The site on this NIF system FeS cluster assembly NifU N-terminal domain-containing protein poses a mixed chemical problem. Its strands present leucine and isoleucine side chains, while the flanking loops carry prolines, acidic residues and polar backbone. A binder, here a nanobody, has to cover the greasy surface without burying polar groups unpartnered.

Target sequence: MATVPEKLAAYAKMENIMPPDAQCTGCVQGDDRLVILGFKTERKLITEIGYLSSDAKLPILHACMNALCELMKGKAVVTAGLPQRNAIAKLLSDNGTLSEADQSFAIMAELALNYAVCDYASRCKE

Starting nanobody: QVQLVESGGGLVQAEGSLRLSCLVSGDVSILLVAGWYRQAPGKQREFVARIVYYDELDYADSVRGRFTISKDNSKKTLYLQMGSLQPEDTAVYYCRLIGFNHYWGQGTQVTVSS

Predicted starting complex, target first:
């Protein structure tokens, strides 16, 4: 079973790159870092999801973003609108919690997704 | 504030070449993506090429091997070198920047005659 540092490193190395034709996007800035998350849907289900970050080397940021992307693949957009920060923390820790510093990146990931879901509601209505 | 101005479009014969330029003016804060899209008459706008993570290049399958995206940061200019042009490449070509905001140029017409 992977240790907590190994779980974080595994997620940080994933390559969930934002699709160039993403239909819905959400952008968040904090501490001079910029993150954008985008997804595509079919029949209100997320079929592709990924992100881009201005900070290429911060493992906790990438781990949180990739963990969120993995959680949302195949999910309904309405599910993506629910709070996700605790689900991210559960994937990256043994006890379901992150430090306060690390938790800020799970919140950043959740906010980016929330903005993308709002974008979906305004553009992709069916 | 930020403006994108495309140039270099025009009429060209099949198998010909063109180079498009996109000049970026205004406050150039953090950028995540620089890319090109196109829209043919009666069709939806489609992806052509992009630069992500600074130097990683991504191309649509229909243009891979024929088109080359590049940038010159000192000139704040994005380029698209188009070779082996075919009539189906006829479209209005738009540059796009994604950072804190999404920016689109007004477009430049490329017409490929047979």
């Amino acid at each position: 079973m992977a240790t907590v540092p190994e779980k974080l490193a595994a997620y940080a190395k994933m390559e969930n790159i934002m699709p160039p034709d993403a239909q819905c996007t959400g952008c968040v800035q904090g501490d001079d870092r910029l993150v954008i998350l985008g997804f595509k849907t079919e029949r209100k289900l997320i079929t592709e999801i990924g992100y881009l970050s201005s900070d290429a080397k911060l493992p906790i940021l990438h781990a949180c973003m990739n963990a969120l992307c993995e959680l949302m693949k195949g999910k309904a957009v309405v599910t993506a609108g629910l709070p996700q920060r605790n689900a991210i923390a559960k994937l990256l820790s043994d006890n379901g919690t992150l430090s306060e510093a690390d938790q800020s990146f799970a919140i950043m990931a959740e906010l980016a997704l929330n903005y993308a879901v709002c974008d979906y509601a305004s553009r992709c209505k069916e | 504030q930020v403006q994108l101005v495309e140039s270099g479009g025009g009429l060209v014969q099949a198998e010909g070449s063109l180079r498009l330029s996109c000049l970026v003016s205004g406050d150039v804060s953090i950028l995540l993506v620089a890319g090109w899209y196109r829209q043919a008459p009666g069709k939806q706008r489609e992806f052509v090429a992009r630069i992500v993570y600074y130097d990683e290049l991504d191309y649509a399958d229909s243009v891979r091997g024929r088109f080359t995206i590049s940038k010159d940061n000192s000139k704040k200019t994005l380029y698209l070198q188009m070779g082996s042009l075919q009539p189906e490449d006829t479209a209005v070509y738009y540059c796009r920047l994604i950072g804190f905001n999404h920016y689109w140029g007004q477009g430049t017409q490329v017409t490929v005659s047979s």

Every structure and effect on binding described here is computed, not measured. Residues are numbered sequentially along each chain, without an antibody numbering scheme. Each mutant alters the nanobody and is compared with the current lead, initially the starting design.

## I98Y in CDR3

I98Y is likely a setback. Binder Ile98 only grazes target Met18 and Ile36, and the tyrosine mutant cannot be placed reliably on the target. The larger ring may not fit here, and isoleucine stays.

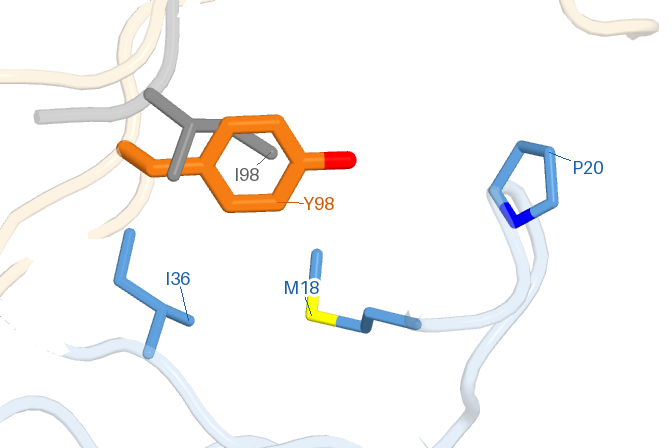
I98Y beside target Met18, Pro20 and Ile36, with the old side chain gray, the new one orange and target residues blue. In every panel, a dashed line is a polar contact in that particular model; the description keeps to bonds found in a majority of the models.

## E56K in CDR2

Mutant E56K has higher predicted affinity than the current lead and replaces it. Glutamate and lysine both merely brush target Ile17, so the contacts do not explain the gain. A positive charge may better suit a site with acidic loops.

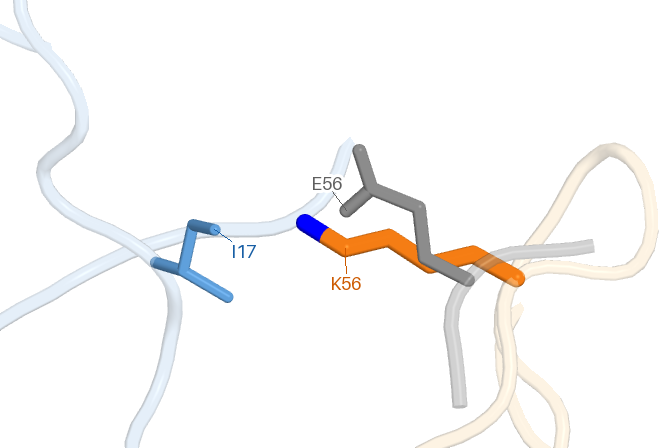
E56K beside target Ile17.

## G99W in CDR3

If G99W is made, binding is likely to be far poorer. Binder Gly99 lies just within reach of target Cys27 and Leu34, and tryptophan leaves no dependable binding mode. The loop may need glycine's small size or backbone freedom.

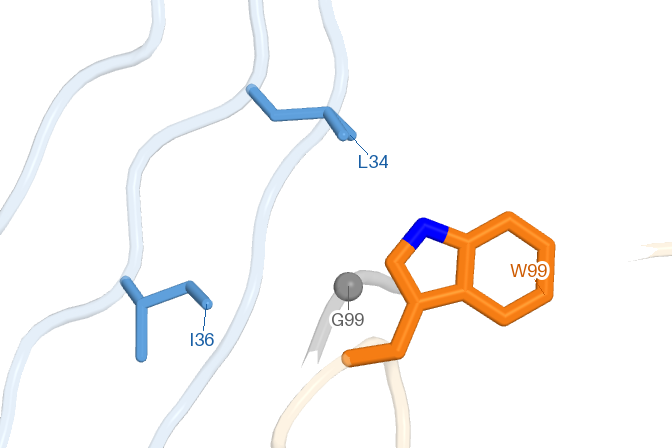
G99W with target Leu34 and Ile36.

## I30L in CDR1

The call for I30L is that predicted binding stays flat. Either isomer rests against target Leu34, suggesting that this hydrophobic contact tolerates a shift in branching. The current lead keeps isoleucine.

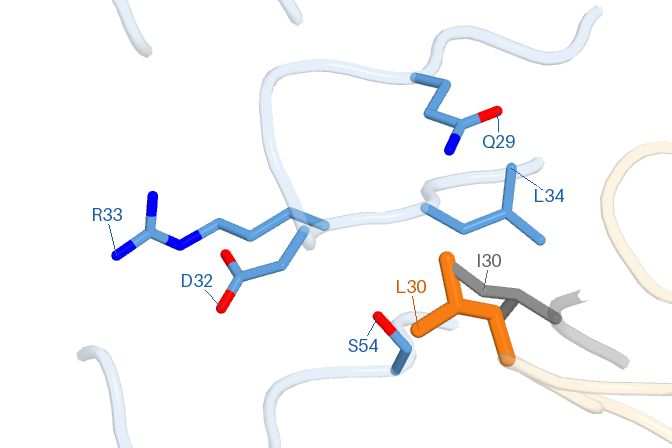
I30L with target Gln29, Asp32, Arg33, Leu34 and Ser54.

## F100S in CDR3

For predicted binding, F100S is neutral. Binder Phe100 lies against target Cys27, Gln29 and Leu34, which serine scarcely reaches. Elsewhere, binder Val33 gains packing against target Leu52, while binder Tyr54 loses its hydrogen bond to the target's Ser54 backbone. These changes may offset one another, and phenylalanine stays.

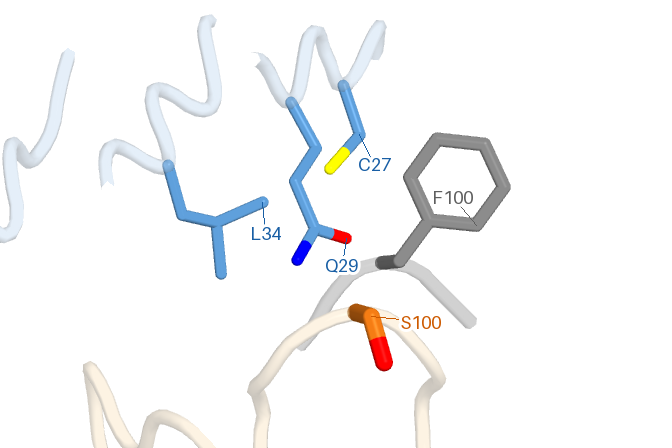
F100S with target Cys27, Gln29 and Leu34.

## R50E in CDR2

R50E is likely a major setback. Binder Arg50 hydrogen-bonds to the backbone of target Met18 and leans on target Pro20, whereas the mutant has no trustworthy placement. Arginine presumably donates to a backbone carbonyl, which a negatively charged glutamate cannot do.

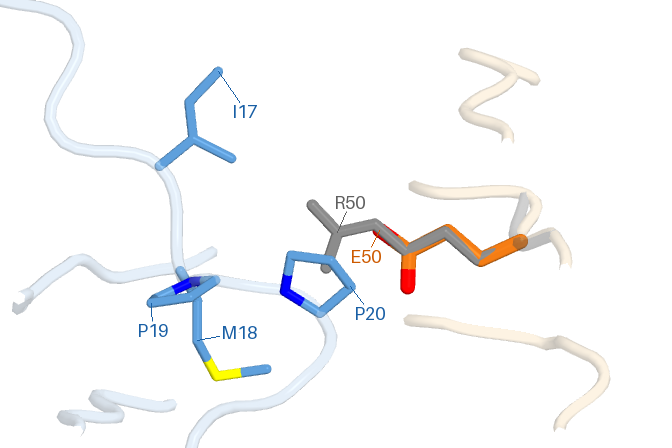
R50E laid onto the earlier design's pose, near target Ile17, Met18, Pro19 and Pro20.

## Y54F in CDR2

Mutant Y54F has lower predicted affinity. The ring still meets target Ala56, but the hydrogen bond to the target's Ser54 backbone disappears, and new packing between binder Val33 and target Leu52 does not rescue it. The hydroxyl appears useful, although F100S loses the same bond at no net cost.

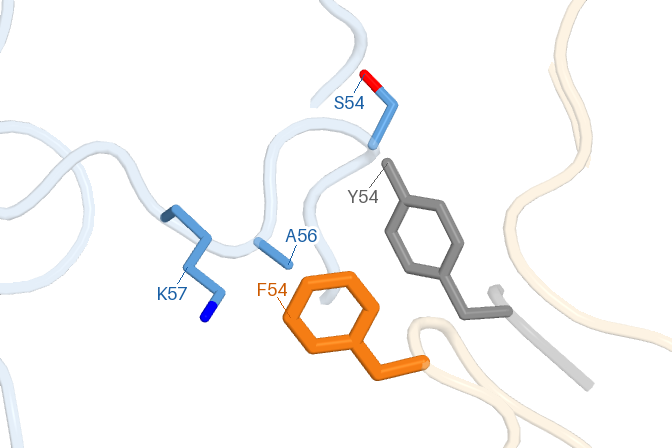
Y54F with target Ser54, Ala56 and Lys57.

## Y53M in CDR2

With Y53M, binding is likely to be better. In the current lead, Tyr53 only skims target Ser53, whereas methionine settles against target Leu52. A flexible, nonpolar chain plausibly follows that surface more closely than a rigid ring. The current lead becomes Y53M/E56K.

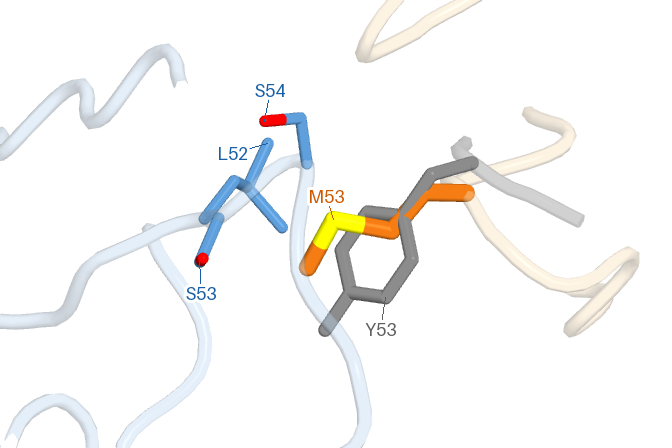
Y53M with target Leu52, Ser53 and Ser54.

## F100S on Y53M/E56K

The call for F100S on this background is again flat predicted binding. Phenylalanine's packing against target Cys27, Gln29 and Leu34 dwindles to faint contact with the latter two. The ring apparently contributes little overall, though it remains in the current lead.

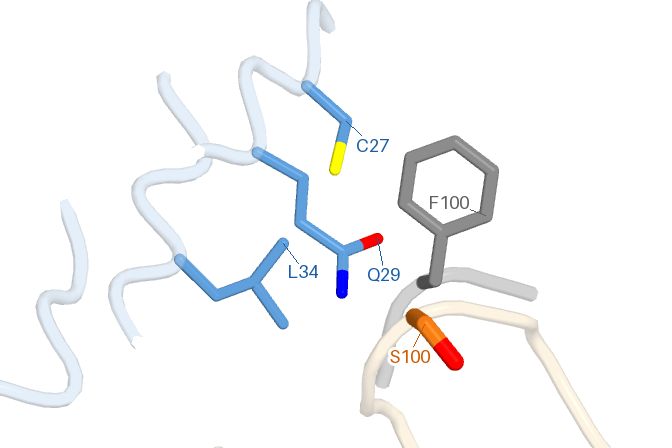
F100S beside target Cys27, Gln29 and Leu34.

## I98Y on Y53M/E56K

For predicted binding, I98Y is strongly detrimental here. Isoleucine's light touch on target Met18 and Ile36 again gives way to an uncertain complex. A loss on both backgrounds suggests a local problem with tyrosine.

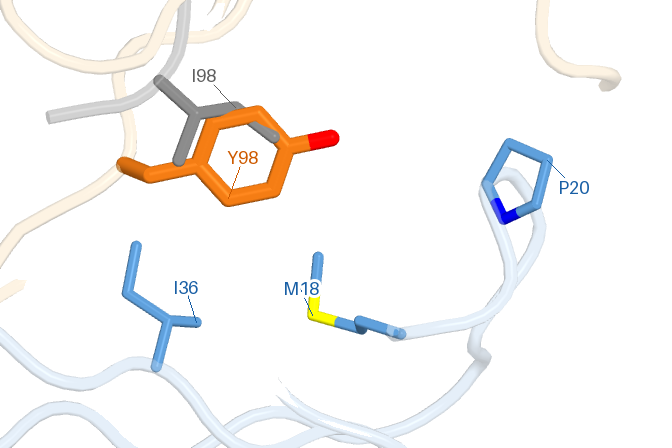
I98Y with target Met18, Pro20 and Ile36.

## L32I in CDR1

L32I is likely a setback. Binder Leu32 spans target Leu34, Ile36, Leu52, Ser53 and Ser54, while isoleucine keeps the hydrophobic partners but loses the serines. Branching nearer the backbone probably reduces its reach across the strands.

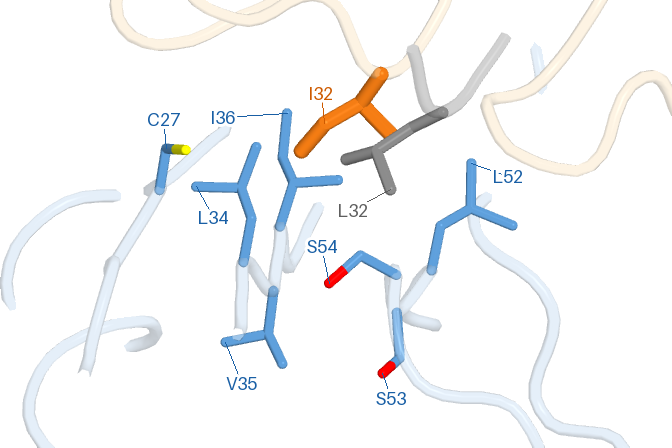
L32I with target Leu34, Ile36, Leu52, Ser53, Ser54 and their neighbours.

## G99P in CDR3

Mutant G99P has far lower predicted affinity. Glycine's marginal contact with target Cys27 and Leu34 is replaced by no credible docking arrangement. Proline restricts the backbone and, like tryptophan, adds bulk, so either loop shape or crowding could be responsible.

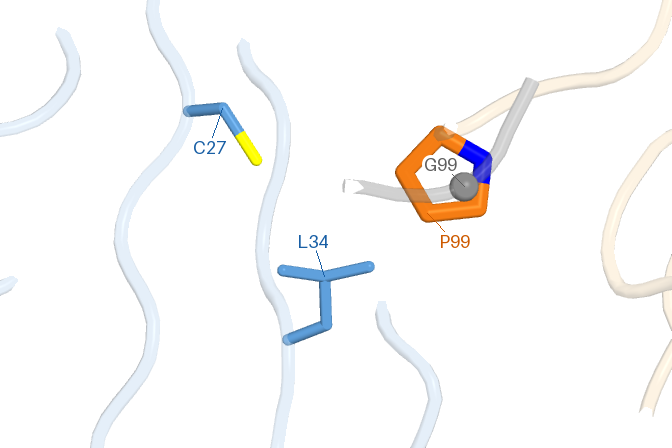
G99P laid onto the earlier design's pose, near target Cys27 and Leu34.

## V33W in CDR1

If V33W is made, binding is likely to be poorer. Valine hardly reaches target Leu52, while tryptophan presses against target Met18, Pro20 and Leu52. The added contacts do not explain the loss, though the indole might crowd neighbouring interactions.

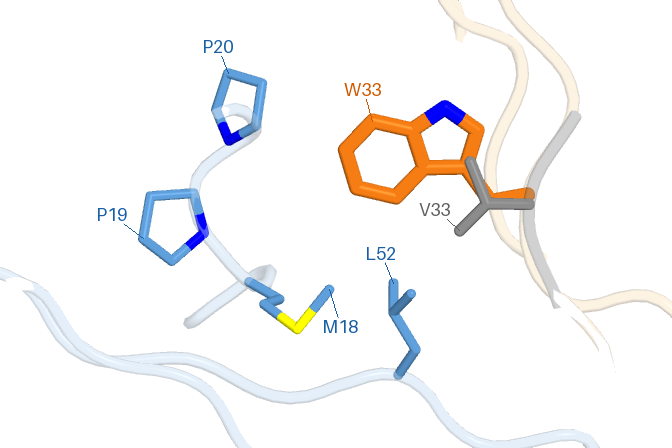
V33W with target Met18, Pro19, Pro20 and Leu52.

## D58Y in CDR2

The call for D58Y is that predicted binding falls sharply. Binder Asp58 makes only glancing contact with target Pro20, yet the mutant has no well-defined position on the target. So slight a contact cannot account for the drop.

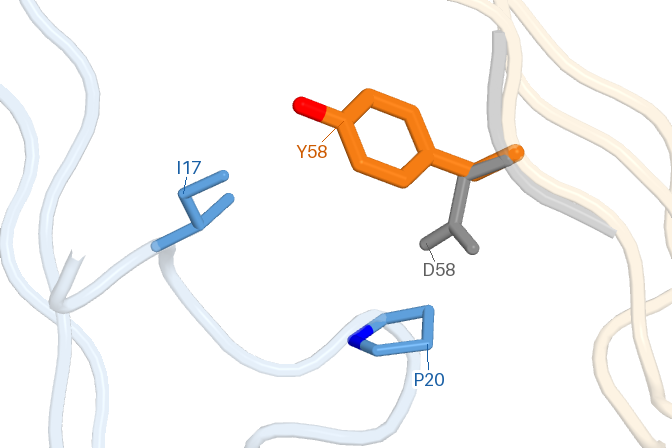
D58Y laid onto the earlier design's pose, near target Ile17 and Pro20.

## Y54K in CDR2

For predicted binding, Y54K is severely detrimental. In the current lead, Tyr54 hydrogen-bonds to the backbone of target Ser53, Asp55 and Ala56 and nestles against the latter two. With lysine, the complex cannot be modelled with confidence. Losing the ring as well as the hydroxyl may explain a larger cost than that of Y54F, though the backgrounds differ.

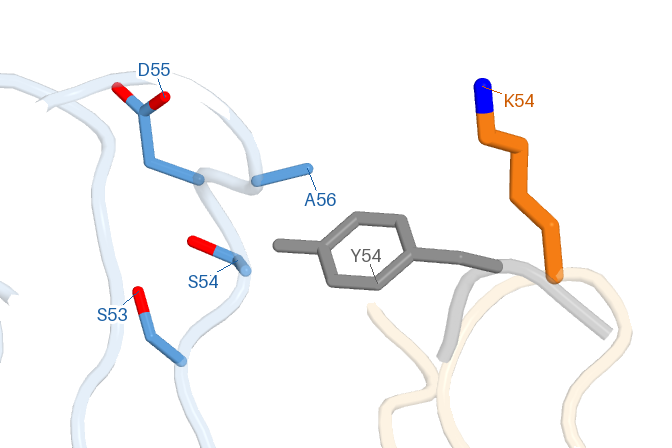
Y54K laid onto the earlier design's pose, near target Ser53, Ser54, Asp55 and Ala56.

## D58V in CDR2

D58V is likely a large setback. Aspartate's faint contact with target Pro20 again gives way to an unreliable placement. Since compact valine fares badly too, bulk alone is an unlikely cause. The carboxylate may instead help organize the binder's own surface.

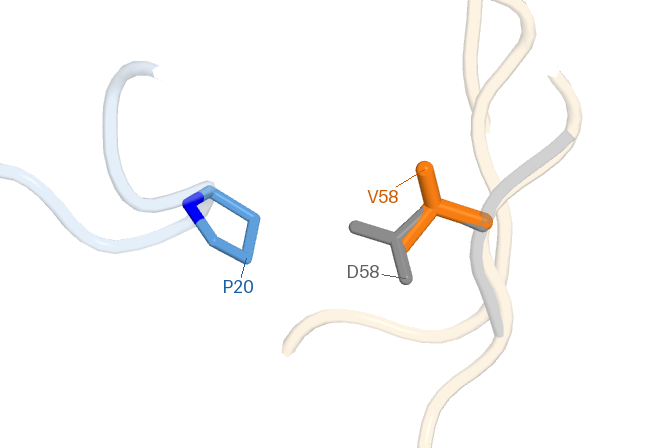
D58V laid onto the earlier design's pose, near target Pro20.

## R50M in CDR2

Mutant R50M has much lower predicted affinity. Where arginine engages the target's Met18 backbone and Pro20 ring, methionine yields no convincing complex. It retains a long chain but has neither charge nor a side-chain donor, suggesting that nonpolar bulk is insufficient.

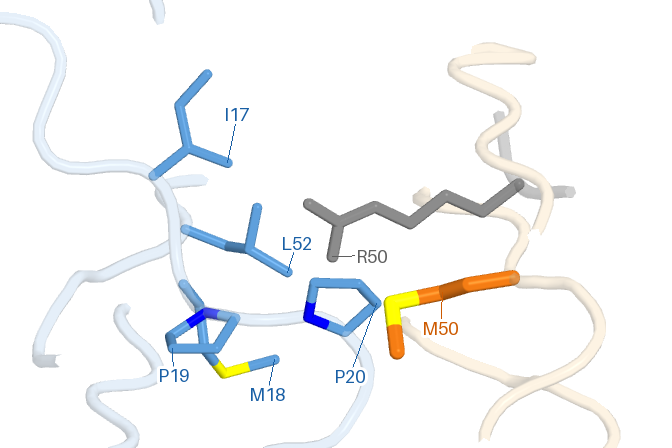
R50M with target Ile17, Met18, Pro19, Pro20 and Leu52.

## V33A in CDR1

With V33A, binding is likely to be better. Alanine, like valine, only grazes target Leu52, but binder His102 gains packing against target Ile36. A smaller residue may let the surrounding loops settle closer, which also fits the loss with tryptophan. The mutation joins the current lead.

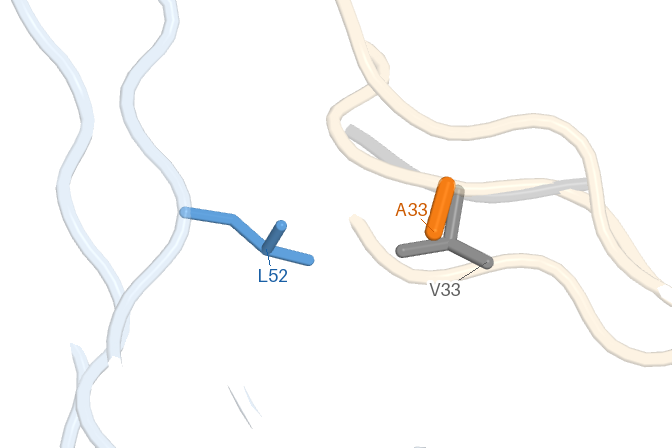
V33A beside target Leu52.

## R50Y in CDR2

The call for R50Y is a steep drop in predicted binding. Tyrosine preserves packing against target Pro20 but loses the hydrogen bond to the target's Met18 backbone. Together with the glutamate and methionine mutants, this points to arginine's charged, hydrogen-bonding tip as the important feature.

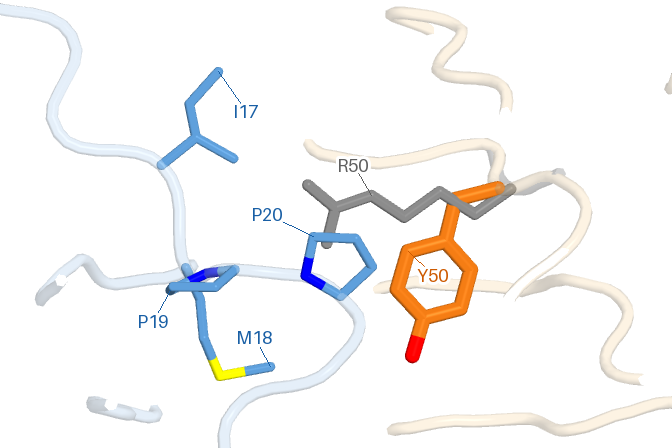
R50Y with target Ile17, Met18, Pro19 and Pro20.

## The resulting design

The best design is V33A/Y53M/E56K, predicted to bind far better than the starting nanobody, with moderate confidence in its modelled interface.

Final sequence: QVQLVESGGGLVQAEGSLRLSCLVSGDVSILLAAGWYRQAPGKQREFVARIVMYDKLDYADSVRGRFTISKDNSKKTLYLQMGSLQPEDTAVYYCRLIGFNHYWGQGTQVTVSS

In this model, binder Lys56 forms a salt bridge with target Glu15 and lies against target Ile17. That supports a charge-based explanation for E56K, although the bridge is not seen when the mutation is first made.

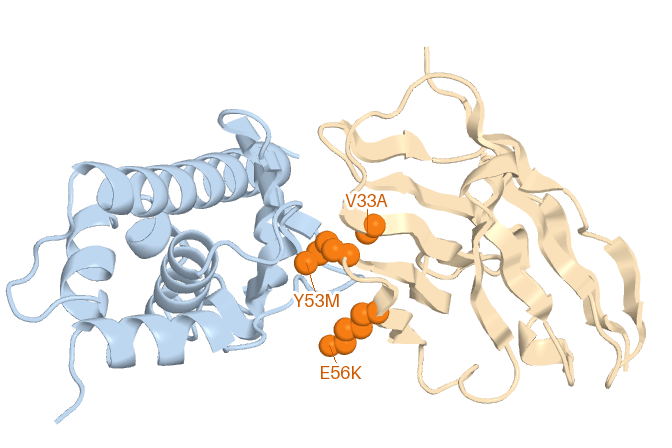
The whole final complex, with the target pale blue, the binder pale orange and the side chains of V33A/Y53M/E56K as orange spheres.

## What the target wants

Over the target's strands, the predictions favor well-fitted nonpolar side chains. Binder Leu32 bridges target Leu34, Ile36 and Leu52, with binder Val52 and Met53 also covering that last leucine. Binder position 30 accepts leucine or isoleucine, and position 100 tolerates serine despite the lost packing.

Along the target's Glu15 to Pro20 loop, the predictions favor binder Arg50 as a hydrogen-bond donor to the backbone, and lysine over glutamate at binder position 56. Framework Tyr37 and Phe47 also meet target Pro20, but no mutant tests them. Binder position 54 prefers tyrosine, although its hydrogen bonds vary between models and are absent from the final one.

Light contact does not make a position free to change. In the binder, the predictions favor keeping Asp58, Ile98 and Gly99, with a small side chain at 33. They argue against replacing Arg50, swapping Leu32 for isoleucine, or putting large aromatic rings at 33, 58, 98 or 99.